Editing a minibinder against a bacterial flagellar protein

The target is a bacterial flagellar protein, or possibly one domain of it: MDVTTCSRCGKLFNHISGPRICPVCLKEFDDKFPEVKKYVYEHPHTGIAELSEAMDIPAKQIKRWIREERLSFADDSPVGIECEGCGTMIKTGRYCPVCKEKFTKGFGDAAGLNRKPVSAPPRRKDGESKMRFLD

The starting binder, our first template: GDLLEELEEDFDDDDRRYYHDRNFRFYMELMMRIIRRFFRRGRRRGESYREALREAKKYFKFFLYLYEQLYRKYFLQ

Modelled complex:
């Protein structure tokens, strides 16, 4: 926890985690969100930089909304953001479907959860209740 | 000093968003057991240290994404 300055308004605030933006500015972003959605609807080929300038919202905040799937580029837009796994263009979220499948399978293989049975028939076992993480 | 510190070397405030949360640190510890196994497997298969580190980092970032999805489901709906 640090006392720091808000990157948007310059006021001091206690920063615990996440972006260095004070709660007042974060609320202003939330209050503006409907207008941002309207602007994107009316300008379906707008990029992040253009939207940031037009709405007076930091580009990183707009990118967060896209990563959170609250905002998306139009399907026919020439712009998008990169999949964090492979770099291919996506219109919303963090990962393309291919990378989601790849990493999910990779975790399963590394954890031993997706082991294929040997040729012997599987035995019945009492089920355990639930997975703490992989659900 | 270990694998976790090297994975985190270039993390920003967004990457560290949940680090203060006790539940996150619990799941991070569990996930690191899997990621260390993945890293060692890559090294045994002939990947260079940096290649294995790069691949392990991708899986750690995907864990961050999964935790964010869980957090949003329970706290932001």

All structures and effects on binding described here are computed predictions, not laboratory measurements.

In the first round, is a binder with leucine in place of Asp13, valine in place of Tyr59 and tryptophan in place of Phe62 predicted to bind more strongly or more weakly? Far more weakly, so the template stays. In the template, Asp13 forms a salt bridge with the target's Arg20, while Tyr59 and Phe62 lie against the target's Phe103 and Phe107. The variant cannot be placed reliably on the target. Lost charge pairing and a disturbed aromatic fit are both plausible causes.

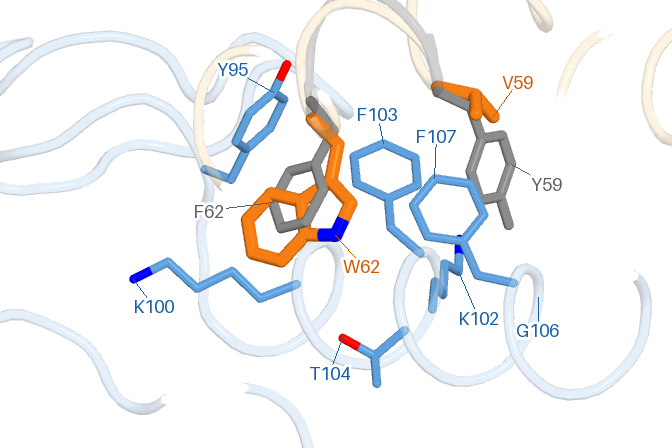
Tryptophan in place of Phe62 and valine in place of Tyr59 near the target's Tyr95, Phe103 and Phe107, with old side chains gray, new ones orange and target residues blue. Dashes in these pictures mark polar contacts in a single prediction; the description keeps to bonds found in a majority of the models.

Suppose the binder had asparagine in place of both Asp14 and Arg17, and threonine in place of Met31. What would happen? Binding would probably weaken greatly. Asp14 and Arg17 form salt bridges with the target's Arg64 and Glu68 respectively, which neutral asparagine cannot do, and Met31 rests on the target's Phe107. No dependable complex emerges, and no single edit can be blamed.

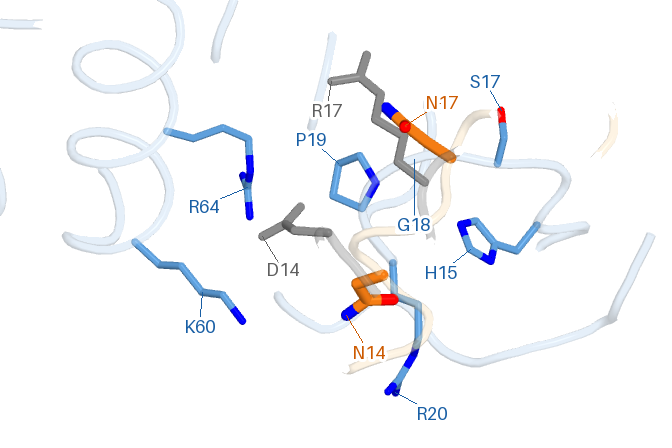
Asparagine in place of Asp14 and Arg17, near the target's Ser17, Gly18 and Arg64.

Would passing over methionine in place of Lys58 mean missing a better binder? No, predicted binding is about the same, and lysine stays. Methionine keeps the contact with the target's Phe103 and removes a positive charge near the target's Lys102. Elsewhere, the binder's His20 loses its hydrogen bond to the target's Ser17. Position 58 apparently does not need its charge.

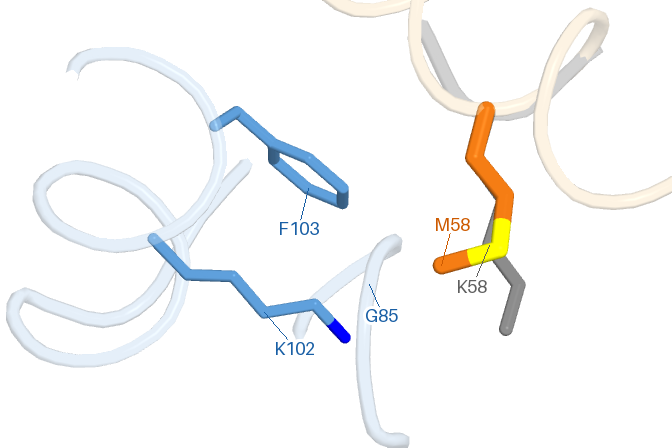
Methionine in place of Lys58, beside the target's Lys102 and Phe103.

Is glutamine in place of Arg25 predicted to strengthen or weaken binding? Neither, so the template is unchanged. Neither side chain keeps in contact with the target. The binder's Arg72 trades its salt bridge with the target's Glu68 for a hydrogen bond to that residue's backbone, with no evident net effect.

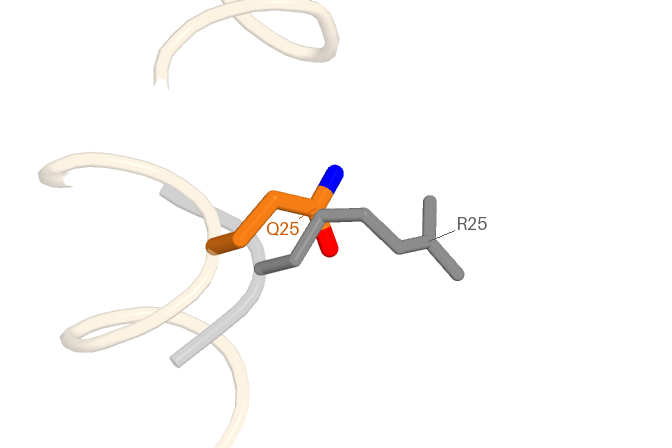
Glutamine in place of Arg25, with no target residue near enough to draw.

Suppose serine were introduced in place of Glu51. How would binding respond? Probably very little, and the edit is not kept. This position also has no lasting contact before or after. The binder's Lys58 no longer sits near the target's Lys102, while Arg72 again loses its salt bridge, so a repulsion and an attraction disappear together.

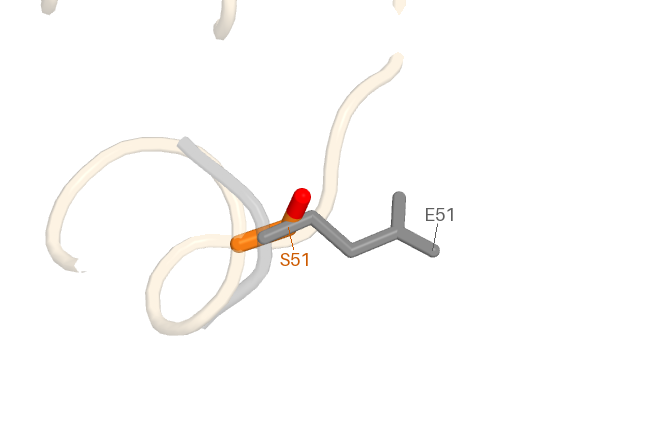
Serine in place of Glu51, with no target residue within drawing range.

Would skipping the round with glutamine in place of Asp13, methionine in place of Arg16 and tyrosine in place of Phe38 cost us a better binder? No, predicted binding falls sharply. Tyr38 adds a hydrogen bond to the backbone of the target's Gly106, but Gln13 lets go of the target's Arg20, and Met16 loses a glancing contact with its Ser17. The binder shifts, and its Asp14 switches from the target's Arg64 to Arg20. A new hydrogen bond does not ensure a better interface.

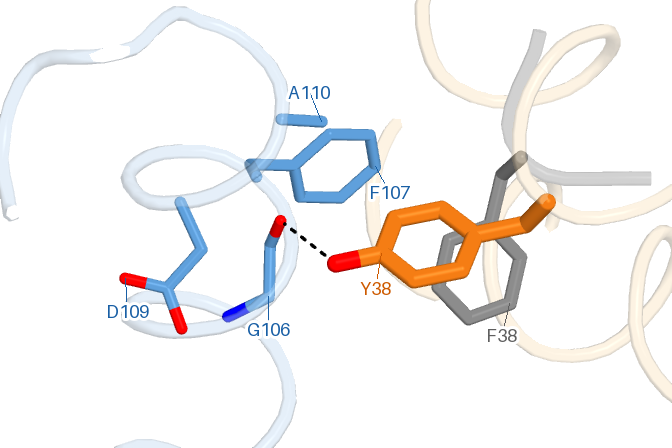
Tyrosine in place of Phe38, near the target's Gly106, Phe107 and Ala110.

Is proline in place of Arg17 expected to help or hurt binding? To hurt it badly. Arg17 makes a backbone hydrogen bond with the target's Ser17, lies against its Gly18 and pairs with its Glu68. Proline holds none of these, the binder moves, and its His20 comes away from the target's Ser17. Proline lacks both a charge and a backbone NH and may distort this helix, so several causes are possible.

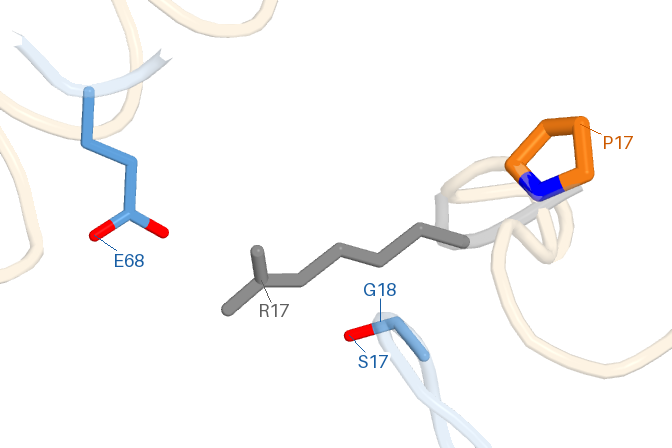
Proline in place of Arg17, by the target's Ser17, Gly18 and Glu68.

Suppose we put serine in place of Met28, leucine in place of Ile34 and alanine in place of Leu76. What happens to binding? It likely improves, and this design becomes the template, carrying all three edits forward. Leu34 keeps isoleucine's contacts with the target's Ala110 and Ala111 and also reaches its Phe107. The binder's Lys61 gains a backbone hydrogen bond with the target's Tyr95. Positions 28 and 76 make no steady contact either way. A closer hydrophobic fit at 34 is a reasonable guess, but that edit is never tried alone.

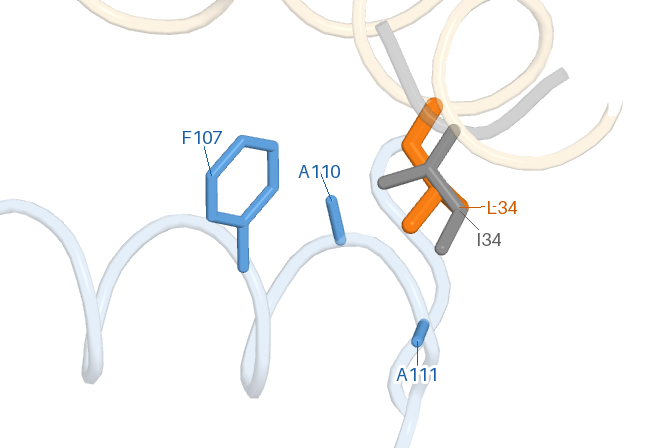
Leucine in place of Ile34, against the target's Phe107, Ala110 and Ala111.

Would leaving out glutamine in place of Met31 mean losing a better binder? No, predicted binding declines, so methionine stays. Met31 presses against the target's Phe107, whereas glutamine only grazes it. The two are similar in length, which suggests that the ring prefers a nonpolar neighbor. That also fits the earlier setback that included threonine here.

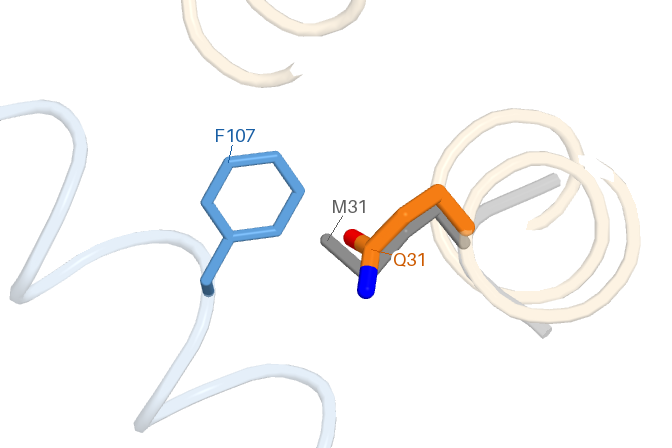
Glutamine in place of Met31, next to the target's Phe107.

Are tryptophan in place of Phe38, serine in place of Lys58 and histidine in place of Tyr65 together predicted to strengthen or weaken binding? To weaken it greatly. Phe38 has no steady contact in the current template, and Trp38 reaches the target's Phe107. Ser58 still meets the target's Phe103, and His65 its Arg94 and Tyr95. The binder shifts, though, and its Arg17 comes near the target's like-charged Arg64. The contacts alone do not explain so large a drop.

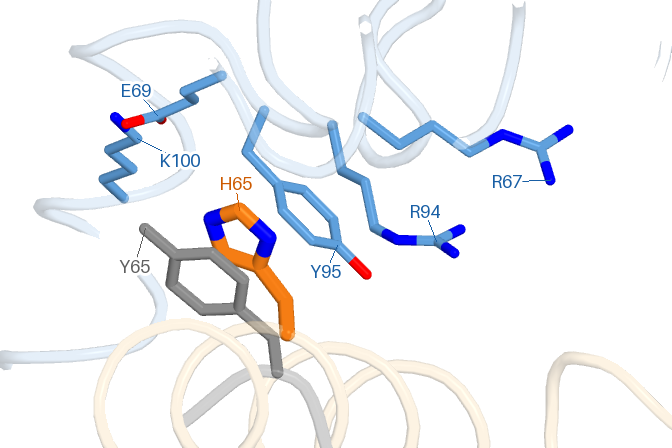
Histidine in place of Tyr65, near the target's Arg94 and Tyr95.

Suppose the binder carried proline in place of Asp13, tyrosine in place of Phe62 and isoleucine in place of Tyr65. How would it fare? Its binding would probably be far weaker. No trustworthy binding arrangement is found. Proline cannot pair with the target's Arg20, tyrosine adds a hydroxyl where Phe62 nestles among the target's Tyr95, Lys100, Phe103 and Phe107, and isoleucine removes a ring from beside its Arg94. Any of these could contribute.

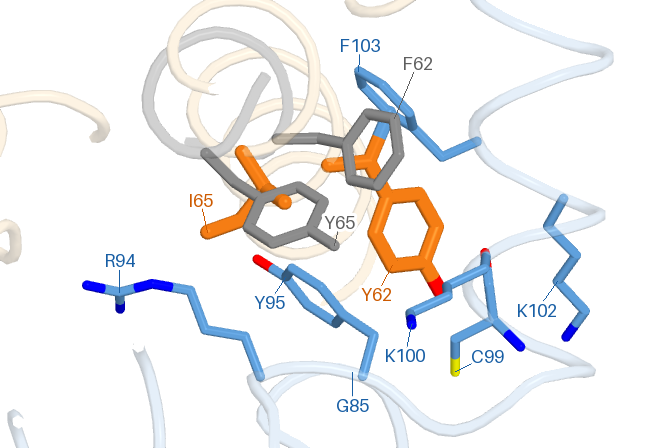
Tyrosine in place of Phe62 and isoleucine in place of Tyr65, near the target's Arg94, Tyr95, Lys100 and Phe103.

Would setting aside lysine in place of Arg44 forfeit a better binder? No, modelled binding hardly changes, and the template stands. The edit preserves the positive charge at a position where neither residue holds on to the target.

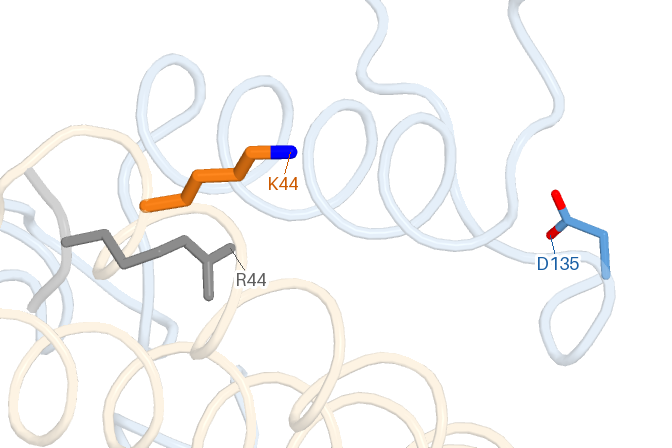
Lysine in place of Arg44, with the target's Asp135 nearby.

Is a variant with glutamine in place of Asp13, glutamate in place of His20 and phenylalanine in place of Arg41 predicted to bind better or worse? Far worse. Gln13 loses the target's Arg20, and Glu20 loses histidine's contacts with the target's Ile16 and Ser17. Position 41 has no stable partner before or after. The binder shifts and its Arg17 parts from the target's Glu68, suggesting that these neighboring contacts support one another.

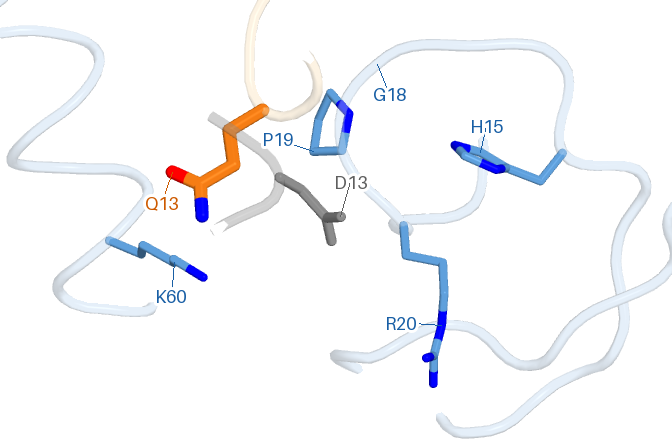
Glutamine in place of Asp13, near the target's Pro19, Arg20 and Lys60.

Suppose this round brought isoleucine in place of Asp12, glutamine in place of Glu55 and glycine in place of Lys58. What would binding do? It would probably drop steeply, and the variant has no reliable placement. In the template, Asp12 brushes the target's Lys60, Glu55 forms a salt bridge with its Lys102, and Lys58 leans on its Phe103. The edits remove negative charges near target lysines, and glycine can destabilize a helix, but these effects cannot be separated.

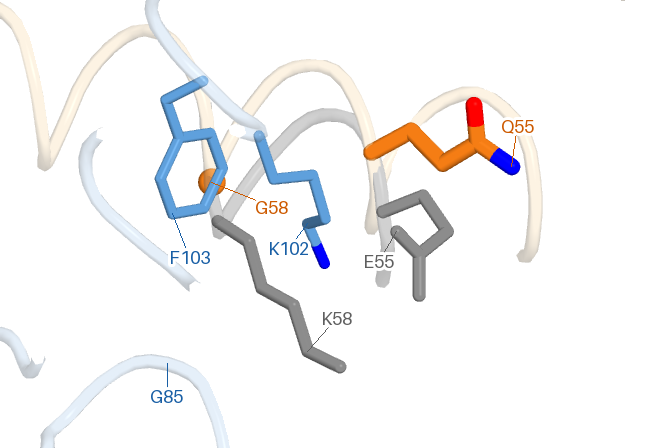
Glycine in place of Lys58 and glutamine in place of Glu55, by the target's Lys102 and Phe103.

Would dropping isoleucine in place of Phe38 mean missing a better binder? Yes, it is predicted to bind better, and it joins the template. Where phenylalanine had no steady contact, isoleucine settles against the target's Phe107 and Ala110, and the binder's Arg37 also comes to rest on Ala110. The gain comes even though the binder's Arg17 nears the target's Arg64. Since the tryptophan variant also reached Phe107, a compact shape may matter more than simply touching that ring.

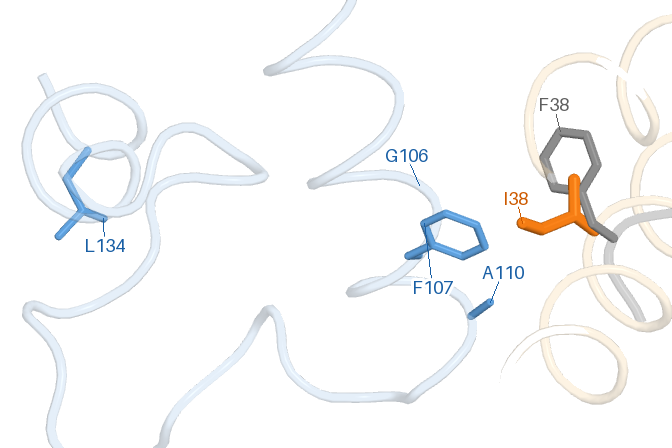
Isoleucine in place of Phe38, beside the target's Phe107 and Ala110.

Is tyrosine in place of both His20 and Lys61, with leucine in place of Tyr65, predicted to strengthen or weaken binding? To weaken it, so the template stays. Tyr20 still touches the target's Ile16 and Ser17 but lacks histidine's hydrogen bond. Tyr61 gives up a backbone hydrogen bond with the target's Tyr95 and takes over the packing on Arg94 and Tyr95, while Leu65 meets the target's Glu68 and Glu69 instead, a poor setting for a nonpolar side chain. Salt bridges to the target's Lys60 and Arg94 also go, and new hydrogen bonds elsewhere apparently fail to compensate.

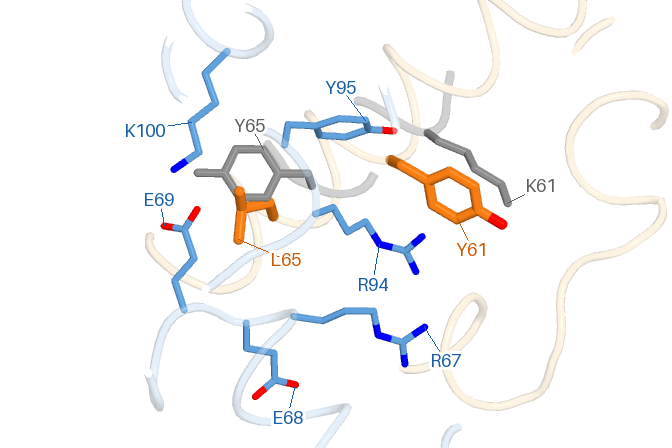
Leucine in place of Tyr65 and tyrosine in place of Lys61, near the target's Glu68, Glu69, Arg94 and Tyr95.

Suppose leucine were introduced in place of Phe62. What would happen to binding? It would probably weaken greatly. Leucine retains the backbone hydrogen bond with the target's Tyr95 and the packing on Tyr95, Phe103 and Phe107, but no longer reaches Lys100. The binder's Tyr65 gains a hydrogen bond to the target's Glu69, to little avail. With the tryptophan and tyrosine variants also faring poorly, albeit alongside other edits, this pocket seems to suit phenylalanine's particular size and flat, nonpolar shape.

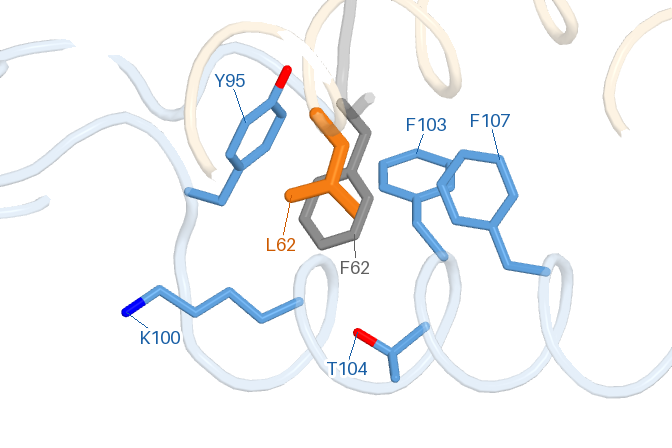
Leucine in place of Phe62, among the target's Tyr95, Lys100, Phe103 and Phe107.

Would omitting the variant with tryptophan in place of Arg17, arginine in place of Ile38 and asparagine in place of Lys58 mean missing a better binder? No, its predicted binding is far weaker. Trp17 only skims the target's Ser17 and Gly18 and cannot form a salt bridge with its Glu68. Arg38 leaves the nonpolar surface of the target's Phe107 and Ala110, although Asn58 still meets its Phe103. The binder shifts, and its His20 loses the target's Ser17. Disruption at two separate sites probably underlies the decline.

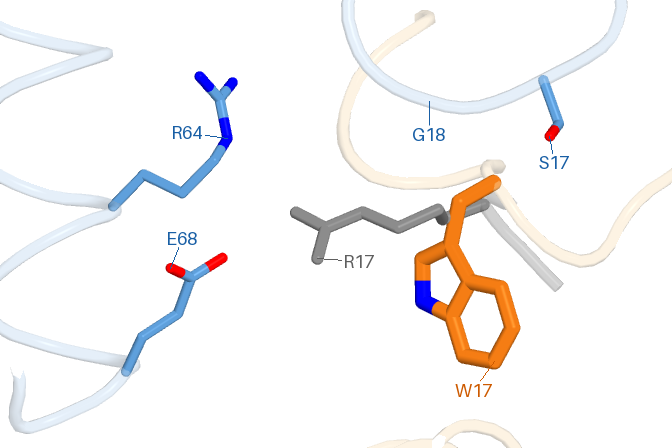
Tryptophan in place of Arg17, near the target's Ser17, Gly18, Arg64 and Glu68.

The best design overall has serine in place of Met28, leucine in place of Ile34, isoleucine in place of Phe38 and alanine in place of Leu76. It is predicted to bind far better than the starting binder, with a confidently modelled interface.

Its sequence: GDLLEELEEDFDDDDRRYYHDRNFRFYSELMMRLIRRIFRRGRRRGESYREALREAKKYFKFFLYLYEQLYRKYFAQ

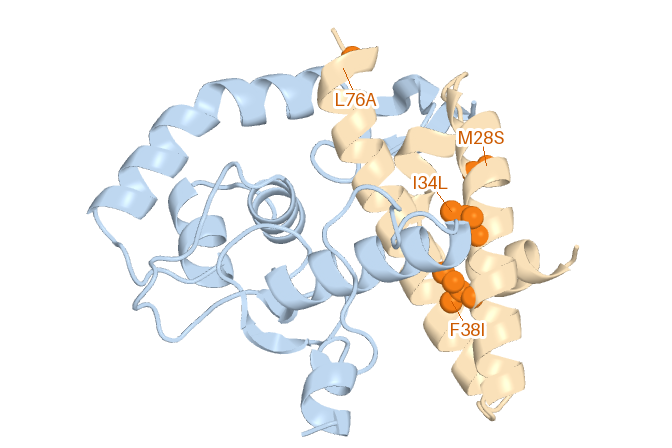
The final complex, with the target pale blue, the binder pale orange and side chains that differ from the start as orange spheres.

So what does this target want from a binder? The predictions favor close nonpolar packing along the target's Phe103, Phe107, Ala110 and Ala111. On the binder, that means phenylalanine at 62, methionine at 31 and compact isoleucine at 38, each supported by a single edit. Leu34 and Tyr59 cover the same surface and Tyr65 lies against the target's Arg94 and Tyr95, though these are only tested in combination.

The predictions also favor keeping the binder's polar contacts: Arg17 with the target's Ser17 and Glu68, Asp13 with its Arg20, Asp14 with its Lys60 and Arg64, His20 with its Ile16 and Ser17, and Glu55 with its Lys102. Only Arg17 among these is edited alone. Binder positions 25, 44, 51 and 58 tolerate the single edits tried, without gain. The edits to avoid, by these predictions, are proline at 17, a polar residue at 31 and leucine at 62, and, less certainly, bulky or charged side chains at 38 and loss of the acid at 13.